# Nanobody substitutions against a YCII-related domain-containing protein

The target is a YCII-related domain-containing protein from Pseudomonadota.

Target sequence: MPQYIVICRMQDPLDPELQRKRAELRPAHIEGASKLQAEGKLLLGGMVQDEAGNPAGSGCICNFDNEAALWEWLDNDPWMLGGVWHSVEVIPFKVAEHYLKH

Starting nanobody: QVQLVESGGGSVQAGGSLRLSCAASGRTSSIKTMAWFRQAPGKERENVAVIAWYGSKTYYAESVKGRFTISRDNAKNTVYLQMNSLKPEDTAVYYCAADTTYINGIPTESDYAYWGQGTQVTVSS

The two are predicted to dock like this:
Amino acid sequence: MPQYIVICRMQDPLDPELQRKRAELRPAHIEGASKLQAEGKLLLGGMVQDEAGNPAGSGCICNFDNEAALWEWLDNDPWMLGGVWHSVEVIPFKVAEHYLKH
Amino acid sequence: QVQLVESGGGSVQAGGSLRLSCAASGRTSSIKTMAWFRQAPGKERENVAVIAWYGSKTYYAESVKGRFTISRDNAKNTVYLQMNSLKPEDTAVYYCAADTTYINGIPTESDYAYWGQGTQVTVSS
Repeated sequence: MPQYIVICRMQDPLDPELQRKRAELRPAHIEGASKLQAEGKLLLGGMVQDEAGNPAGSGCICNFDNEAALWEWLDNDPWMLGGVWHSVEVIPFKVAEHYLKH
Repeated sequence: QVQLVESGGGSVQAGGSLRLSCAASGRTSSIKTMAWFRQAPGKERENVAVIAWYGSKTYYAESVKGRFTISRDNAKNTVYLQMNSLKPEDTAVYYCAADTTYINGIPTESDYAYWGQGTQVTVSS
């Protein structure tokens, strides 16, 4: 199954309205991310931070059948729909075998 | 690097149709979004339509919604703009644009790294 690194960035992490919207939508985002994790699609997820440690975006390592399937998730994530994610980078990736369980 | 070449421009009477094409070459596997912009004489360049390279998301400027359709053929690395019910106000140079990062929201000129040279569309009364 193809793997990807996904980096999503906020347009202006210093905008308090954008930070408020991120927090408001976070429970719905986490619910979706937890479902993907349970399905084995989301391997690792985290918060992209600015230099002060404030939220500035999201990052993940994930599995999907193809990039189109990945975009079906990304297009419908609450943070995408709510405009919290401004830019999205998708990088084909392969987790090194050293980190895989035997 | 991505190179973009537009074609299909020309002159038509009001109410007519044209289909623009934008062929992408180079590192086309990195494209995540493509768009059409236009610039009329003496005006700033404005977004006309946007298409995600994956999925089904599209966006249209209000002035063209219902008349223009953006589409893509990923196998040919080509984006199309079908322009119907053309008006004199649609007269402009039409530019194809692309970027390797998907941008969520109202698109601006600065969101796109790669640009074609433009193709002229002229709509006569």

All structures and binding outcomes here are computed predictions, not measurements.

## CDR3 and the other binding loops

Problem 1. The first trial makes p.Tyr102Asn in the binder's CDR3 (numbering is sequential along each chain). Tyr102 rests against target Trp71, Met80 and Val88, and its backbone hydrogen-bonds to that of Val88. How does asparagine compare?

Solution. The variant is predicted to bind worse, so the starting design remains the baseline. No reliable binding pose emerges, probably because a small amide cannot cover this hydrophobic patch as the ring does.

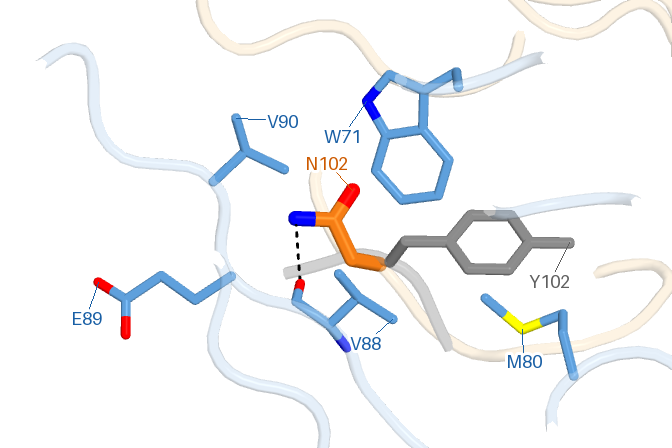
Binder p.Tyr102Asn, with the old side chain gray, the new one orange, and target Trp71, Met80, Val88, Glu89 and Val90 blue. Dashes in these pictures mark polar contacts in a single prediction; the description keeps to bonds found in a majority of the models.

Problem 2. Binder Ala52, in CDR2, has no consistent contact with the target. What comes of adding a hydroxyl with p.Ala52Ser?

Solution. The prediction is essentially level, and the substitution is not kept. Ser52 makes no lasting contact either. Binder Lys57 gains a salt bridge to target Asp75, and binder Asp111 touches and hydrogen-bonds to target His86, without evident net benefit.

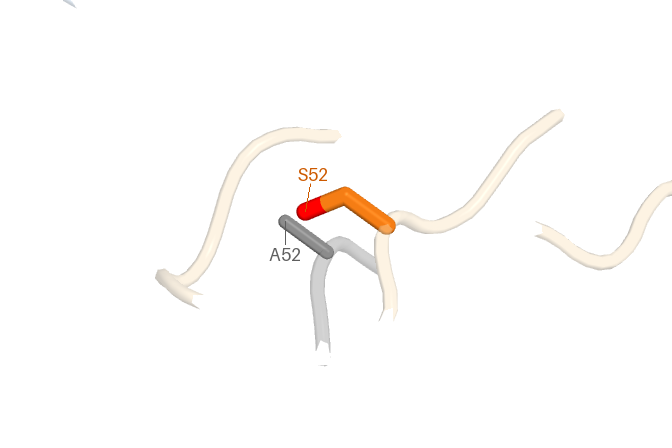
Binder p.Ala52Ser, with no target residue near enough to draw.

Problem 3. With p.Tyr102Gln, a flexible amide replaces the binder ring lying against target Trp71, Met80 and Val88. How does it fare?

Solution. It comes out behind in the prediction, and tyrosine stays. The binder cannot be placed with confidence. Glutamine reaches farther than asparagine, which suggests that length alone cannot replace an aromatic face.

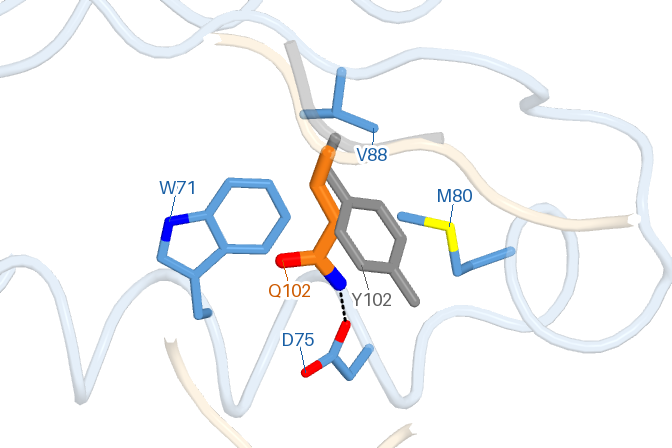
Binder p.Tyr102Gln beside target Trp71, Asp75, Met80 and Val88.

Problem 4. The side chain of binder Asn104, in CDR3, hydrogen-bonds to the backbone of target Met80 and Trp85. The residue also lies against Met80 and His86, bonding to the latter through its own backbone. What does p.Asn104Tyr do?

Solution. This substitution is expected to hurt and is dropped. The pose becomes uncertain. A compact amide can both donate and accept hydrogen bonds along a backbone, and tyrosine probably cannot reproduce that geometry.

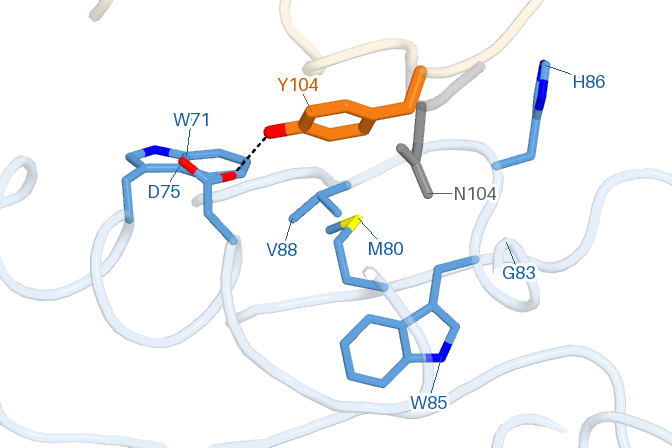
Binder p.Asn104Tyr among target residues including Met80, Gly83, Trp85 and His86.

Problem 5. Binder Thr33, in CDR1, makes no stable target contact, though its neighbour Lys32 forms a salt bridge with target Glu67. What follows from p.Thr33Ile?

Solution. The modelled interface improves greatly, and this becomes the baseline. Ile33 has no steady contact of its own, but binder Lys32 now also leans on target Val90. Isoleucine keeps threonine's branching while replacing its hydroxyl with hydrocarbon, so it may settle the loop through packing within the nanobody.

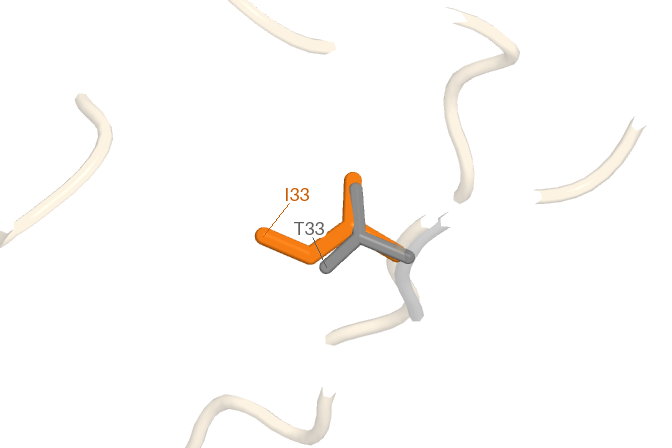
Binder p.Thr33Ile, with no target residue within drawing range.

## Around target Trp71 and the nearby strand

Problem 6. With Ile33 in place, binder Tyr102 still meets target Trp71, Met80 and Val88. How does p.Tyr102Asn fare in this setting?

Solution. It falls far behind the baseline in the prediction and is discarded. Again there is no dependable pose. Whatever Ile33 contributes, it apparently cannot make up for the missing ring.

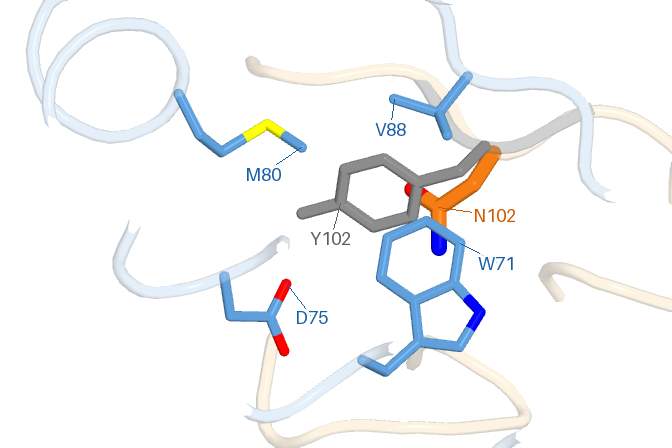
Binder p.Tyr102Asn beside target Trp71, Asp75, Met80 and Val88.

Problem 7. Binder Ile103, in CDR3, sits against Ser87 on a target strand. What is the effect of the polar substitution p.Ile103Gln?

Solution. Predicted binding is worse, so isoleucine is retained. Gln103 hydrogen-bonds to target His86, but the Ser87 contact disappears, as does that between binder Lys32 and target Val90. The new bond, which must compete with water, probably does not repay the lost packing.

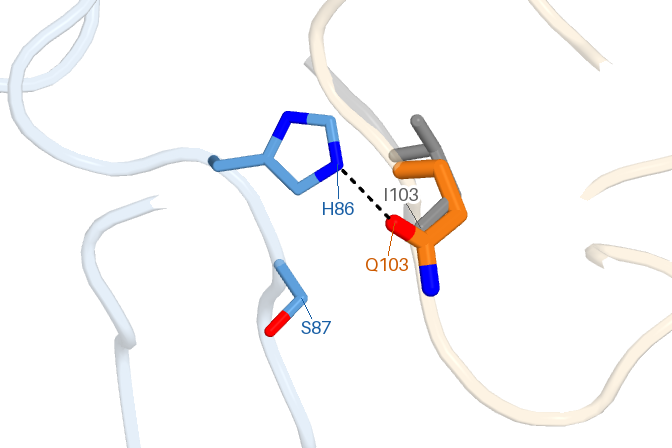
Binder p.Ile103Gln with target His86 and Ser87.

Problem 8. The substitution p.Tyr102Asp puts a carboxylate where the binder's ring contacts target Trp71, Met80 and Val88. How does the interface respond?

Solution. The modelled interface deteriorates sharply, and the baseline stands. No trustworthy pose is found. Aspartate likely both leaves the patch uncovered and resists shedding water beside nonpolar side chains.

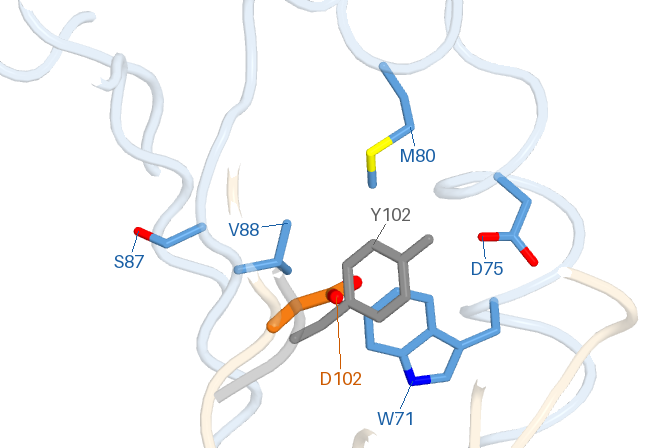
Binder p.Tyr102Asp, laid onto the baseline's pose, with target Trp71, Asp75, Met80, Ser87 and Val88.

Problem 9. Binder Tyr54, in CDR2, lies against the helical target residues Glu67, Ala68 and Trp71. What happens with p.Tyr54Ser, which offers a hydroxyl on a shorter side chain?

Solution. The variant is predicted to bind far worse and is set aside. Its placement is uncertain, so no new contacts can be assigned. Serine is presumably too small to span the helix surface that the ring covers.

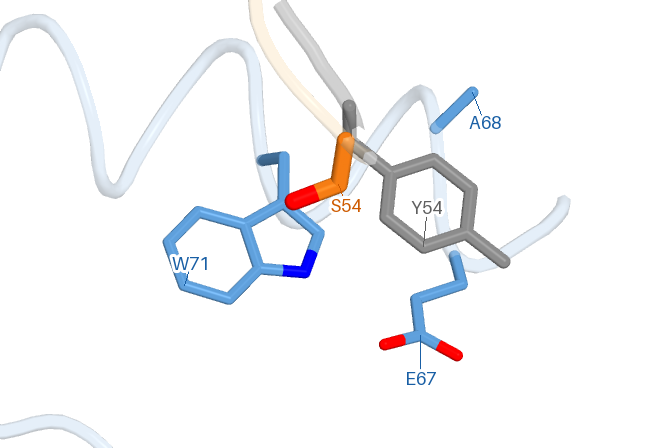
Binder p.Tyr54Ser, overlaid on the baseline's pose, with target Glu67, Ala68 and Trp71.

Problem 10. In p.Tyr102Trp, a larger aromatic replaces the binder tyrosine that touches target Trp71, Met80 and Val88. Which way does the prediction move?

Solution. Tryptophan is expected to hurt substantially, and Tyr102 remains. Trp102 touches the same residues and keeps the backbone hydrogen bond to Val88, so the contacts do not explain the result. The bulkier indole may fit less comfortably.

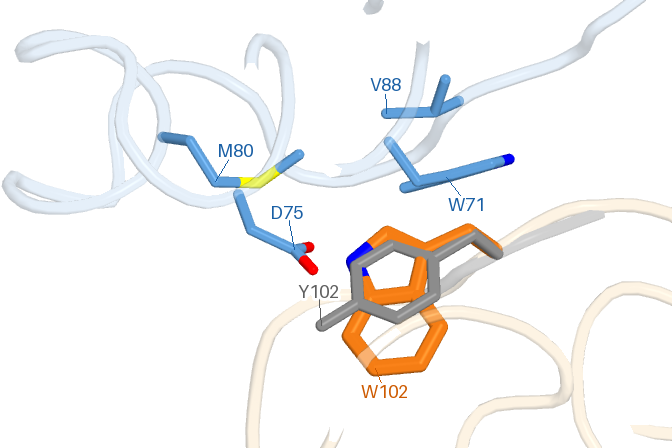
Binder p.Tyr102Trp near target Trp71, Asp75, Met80 and Val88.

Problem 11. Binder Tyr54 covers target Glu67, Ala68 and Trp71. What results from p.Tyr54Gly?

Solution. Glycine comes out far behind in the prediction and is not adopted. As with serine, the binder has no convincing pose. Loss of the ring is the likely shared cause, and glycine may also loosen the loop.

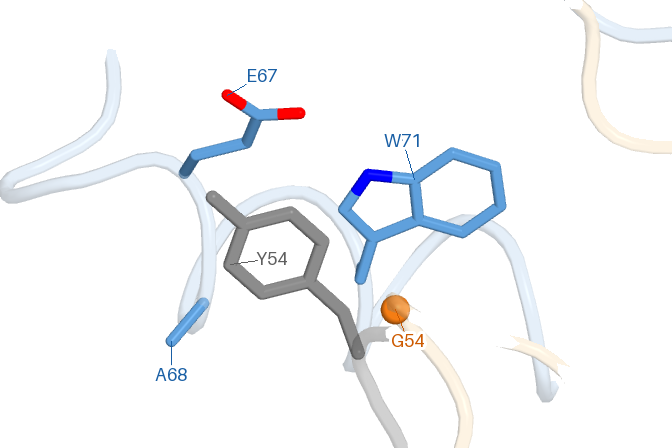
Binder p.Tyr54Gly facing target Glu67, Ala68 and Trp71.

## CDR2 and the margins of the interface

Problem 12. Binder Ala52 still has no consistent target contact in the baseline carrying Ile33. What does p.Ala52Ser do here?

Solution. This time it is expected to help, and Ser52 joins the baseline. It does not steadily touch the target, but the backbone of binder Ser56 gains a hydrogen bond to target Asp75, while binder Tyr54 loses contact with target Ala68. This suggests a small shift in CDR2. Since the same substitution is neutral with Thr33, its value appears to depend on Ile33.

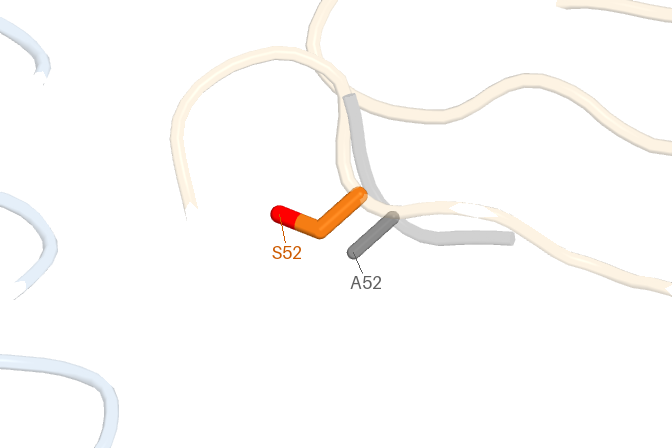
Binder p.Ala52Ser, with no target residue close enough to show.

Problem 13. Binder Lys57, in CDR2, rests against target Asp75. How does p.Lys57Ala, which shortens the side chain and removes its charge, compare?

Solution. Predicted binding is about the same, and the baseline keeps lysine. Ala57 only grazes Asp75, so the long, charged side chain seems to add little despite its acidic neighbour.

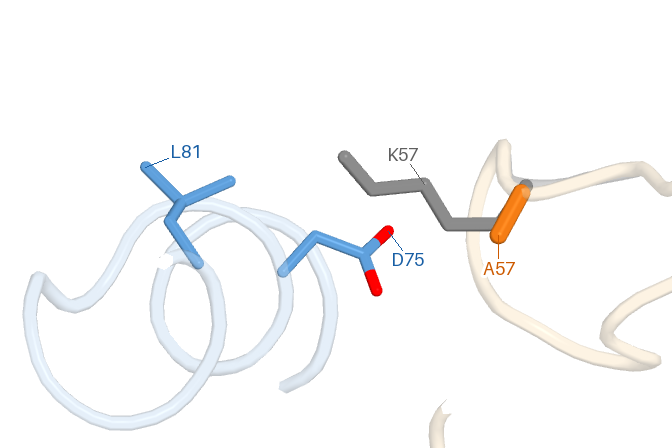
Binder p.Lys57Ala with target Asp75 and Leu81.

Problem 14. Binder Met34, in CDR1, has no persistent contact with the target. What is the outcome of p.Met34Val?

Solution. Valine comes out ahead in the prediction and is carried forward. It also lacks steady target contact, leaving the gain unexplained by the interface. This position usually faces a nanobody's core, where a shorter, branched residue might support CDR1 differently.

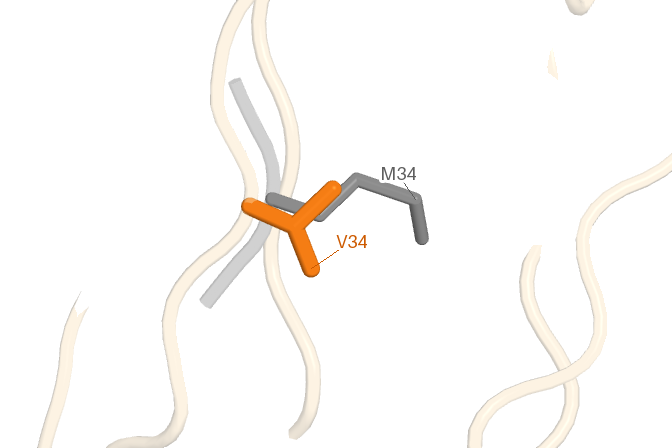
Binder p.Met34Val, with no target residue near enough to appear.

Problem 15. Binder Tyr54 now contacts target Glu67 and Trp71. What happens when p.Tyr54Phe removes its hydroxyl?

Solution. The modelled interface holds roughly steady, and tyrosine stays. Phe54 touches the same residues, although binder Ser56 loses a side-chain hydrogen bond to target Asp75. Together with the serine and glycine trials, this points to the ring as the useful part of Tyr54.

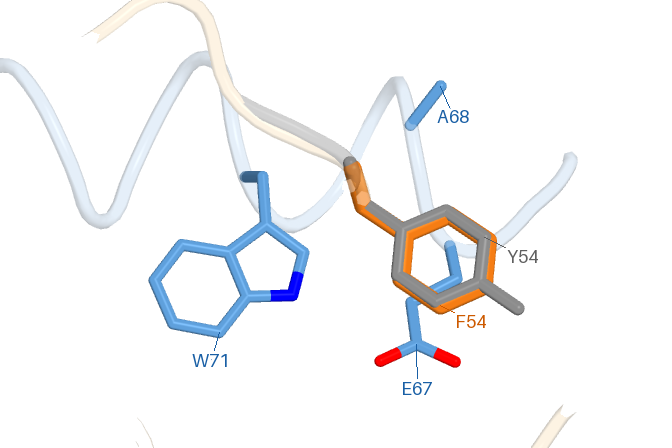
Binder p.Tyr54Phe beside target Glu67, Ala68 and Trp71.

Problem 16. Binder Pro107 lies in CDR3 without regularly touching the target. How does p.Pro107Thr fare?

Solution. The variant is predicted to bind better and becomes the baseline. Thr107 forms no stable target contact, so the contacts offer no explanation. Releasing proline's backbone constraint may let CDR3 adopt its bound shape more easily.

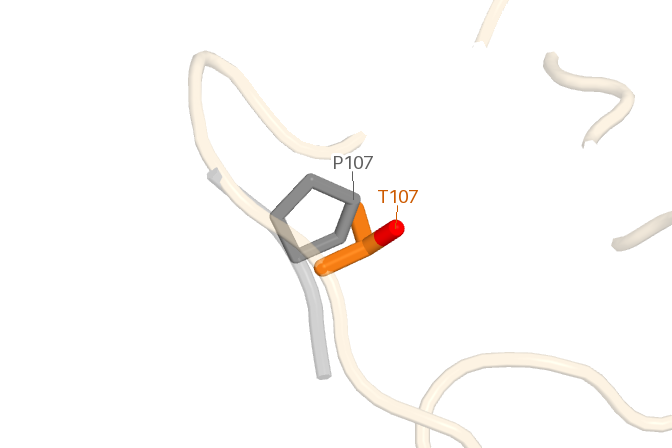
Binder p.Pro107Thr, with no target residue close enough to draw.

## The whole interface

The best design combines p.Thr33Ile, p.Met34Val, p.Ala52Ser and p.Pro107Thr. It is predicted to bind far better than the start, and its interface is modelled with confidence.

Final nanobody: QVQLVESGGGSVQAGGSLRLSCAASGRTSSIKIVAWFRQAPGKERENVAVISWYGSKTYYAESVKGRFTISRDNAKNTVYLQMNSLKPEDTAVYYCAADTTYINGITTESDYAYWGQGTQVTVSS

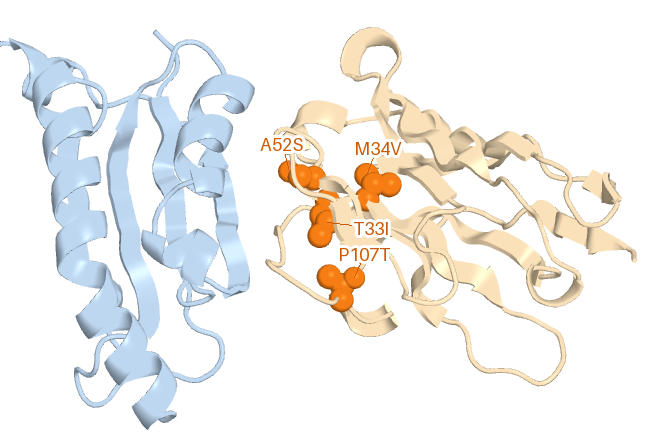
The whole final complex, with the target pale blue, the binder pale orange and the side chains that differ from the start as orange spheres.

The predictions favor a CDR3 that hydrogen-bonds backbone to backbone with target His86 and Val88. On the binder, they favor tyrosine at 102 against target Trp71, Met80 and Val88, isoleucine at 103 against target His86 and Ser87, and asparagine at 104 to reach the backbone of target Met80 and Trp85.

Binder position 54 does best with an aromatic ring, tyrosine or phenylalanine, against target Glu67 and Trp71. Binder Lys32 pairs with target Glu67 and touches Val90, though no trial tests its replacement. Binder Ser56 and Lys57 engage target Asp75, but alanine serves about as well at 57.

The choices to avoid in the binder are serine or glycine at 54; asparagine, glutamine, aspartate or tryptophan at 102; glutamine at 103; and tyrosine at 104. The predictions instead favor keeping the contact residues and adjusting the loops that hold them, with Ile33 and Val34 in CDR1, Ser52 in combination with Ile33, and Thr107 in CDR3.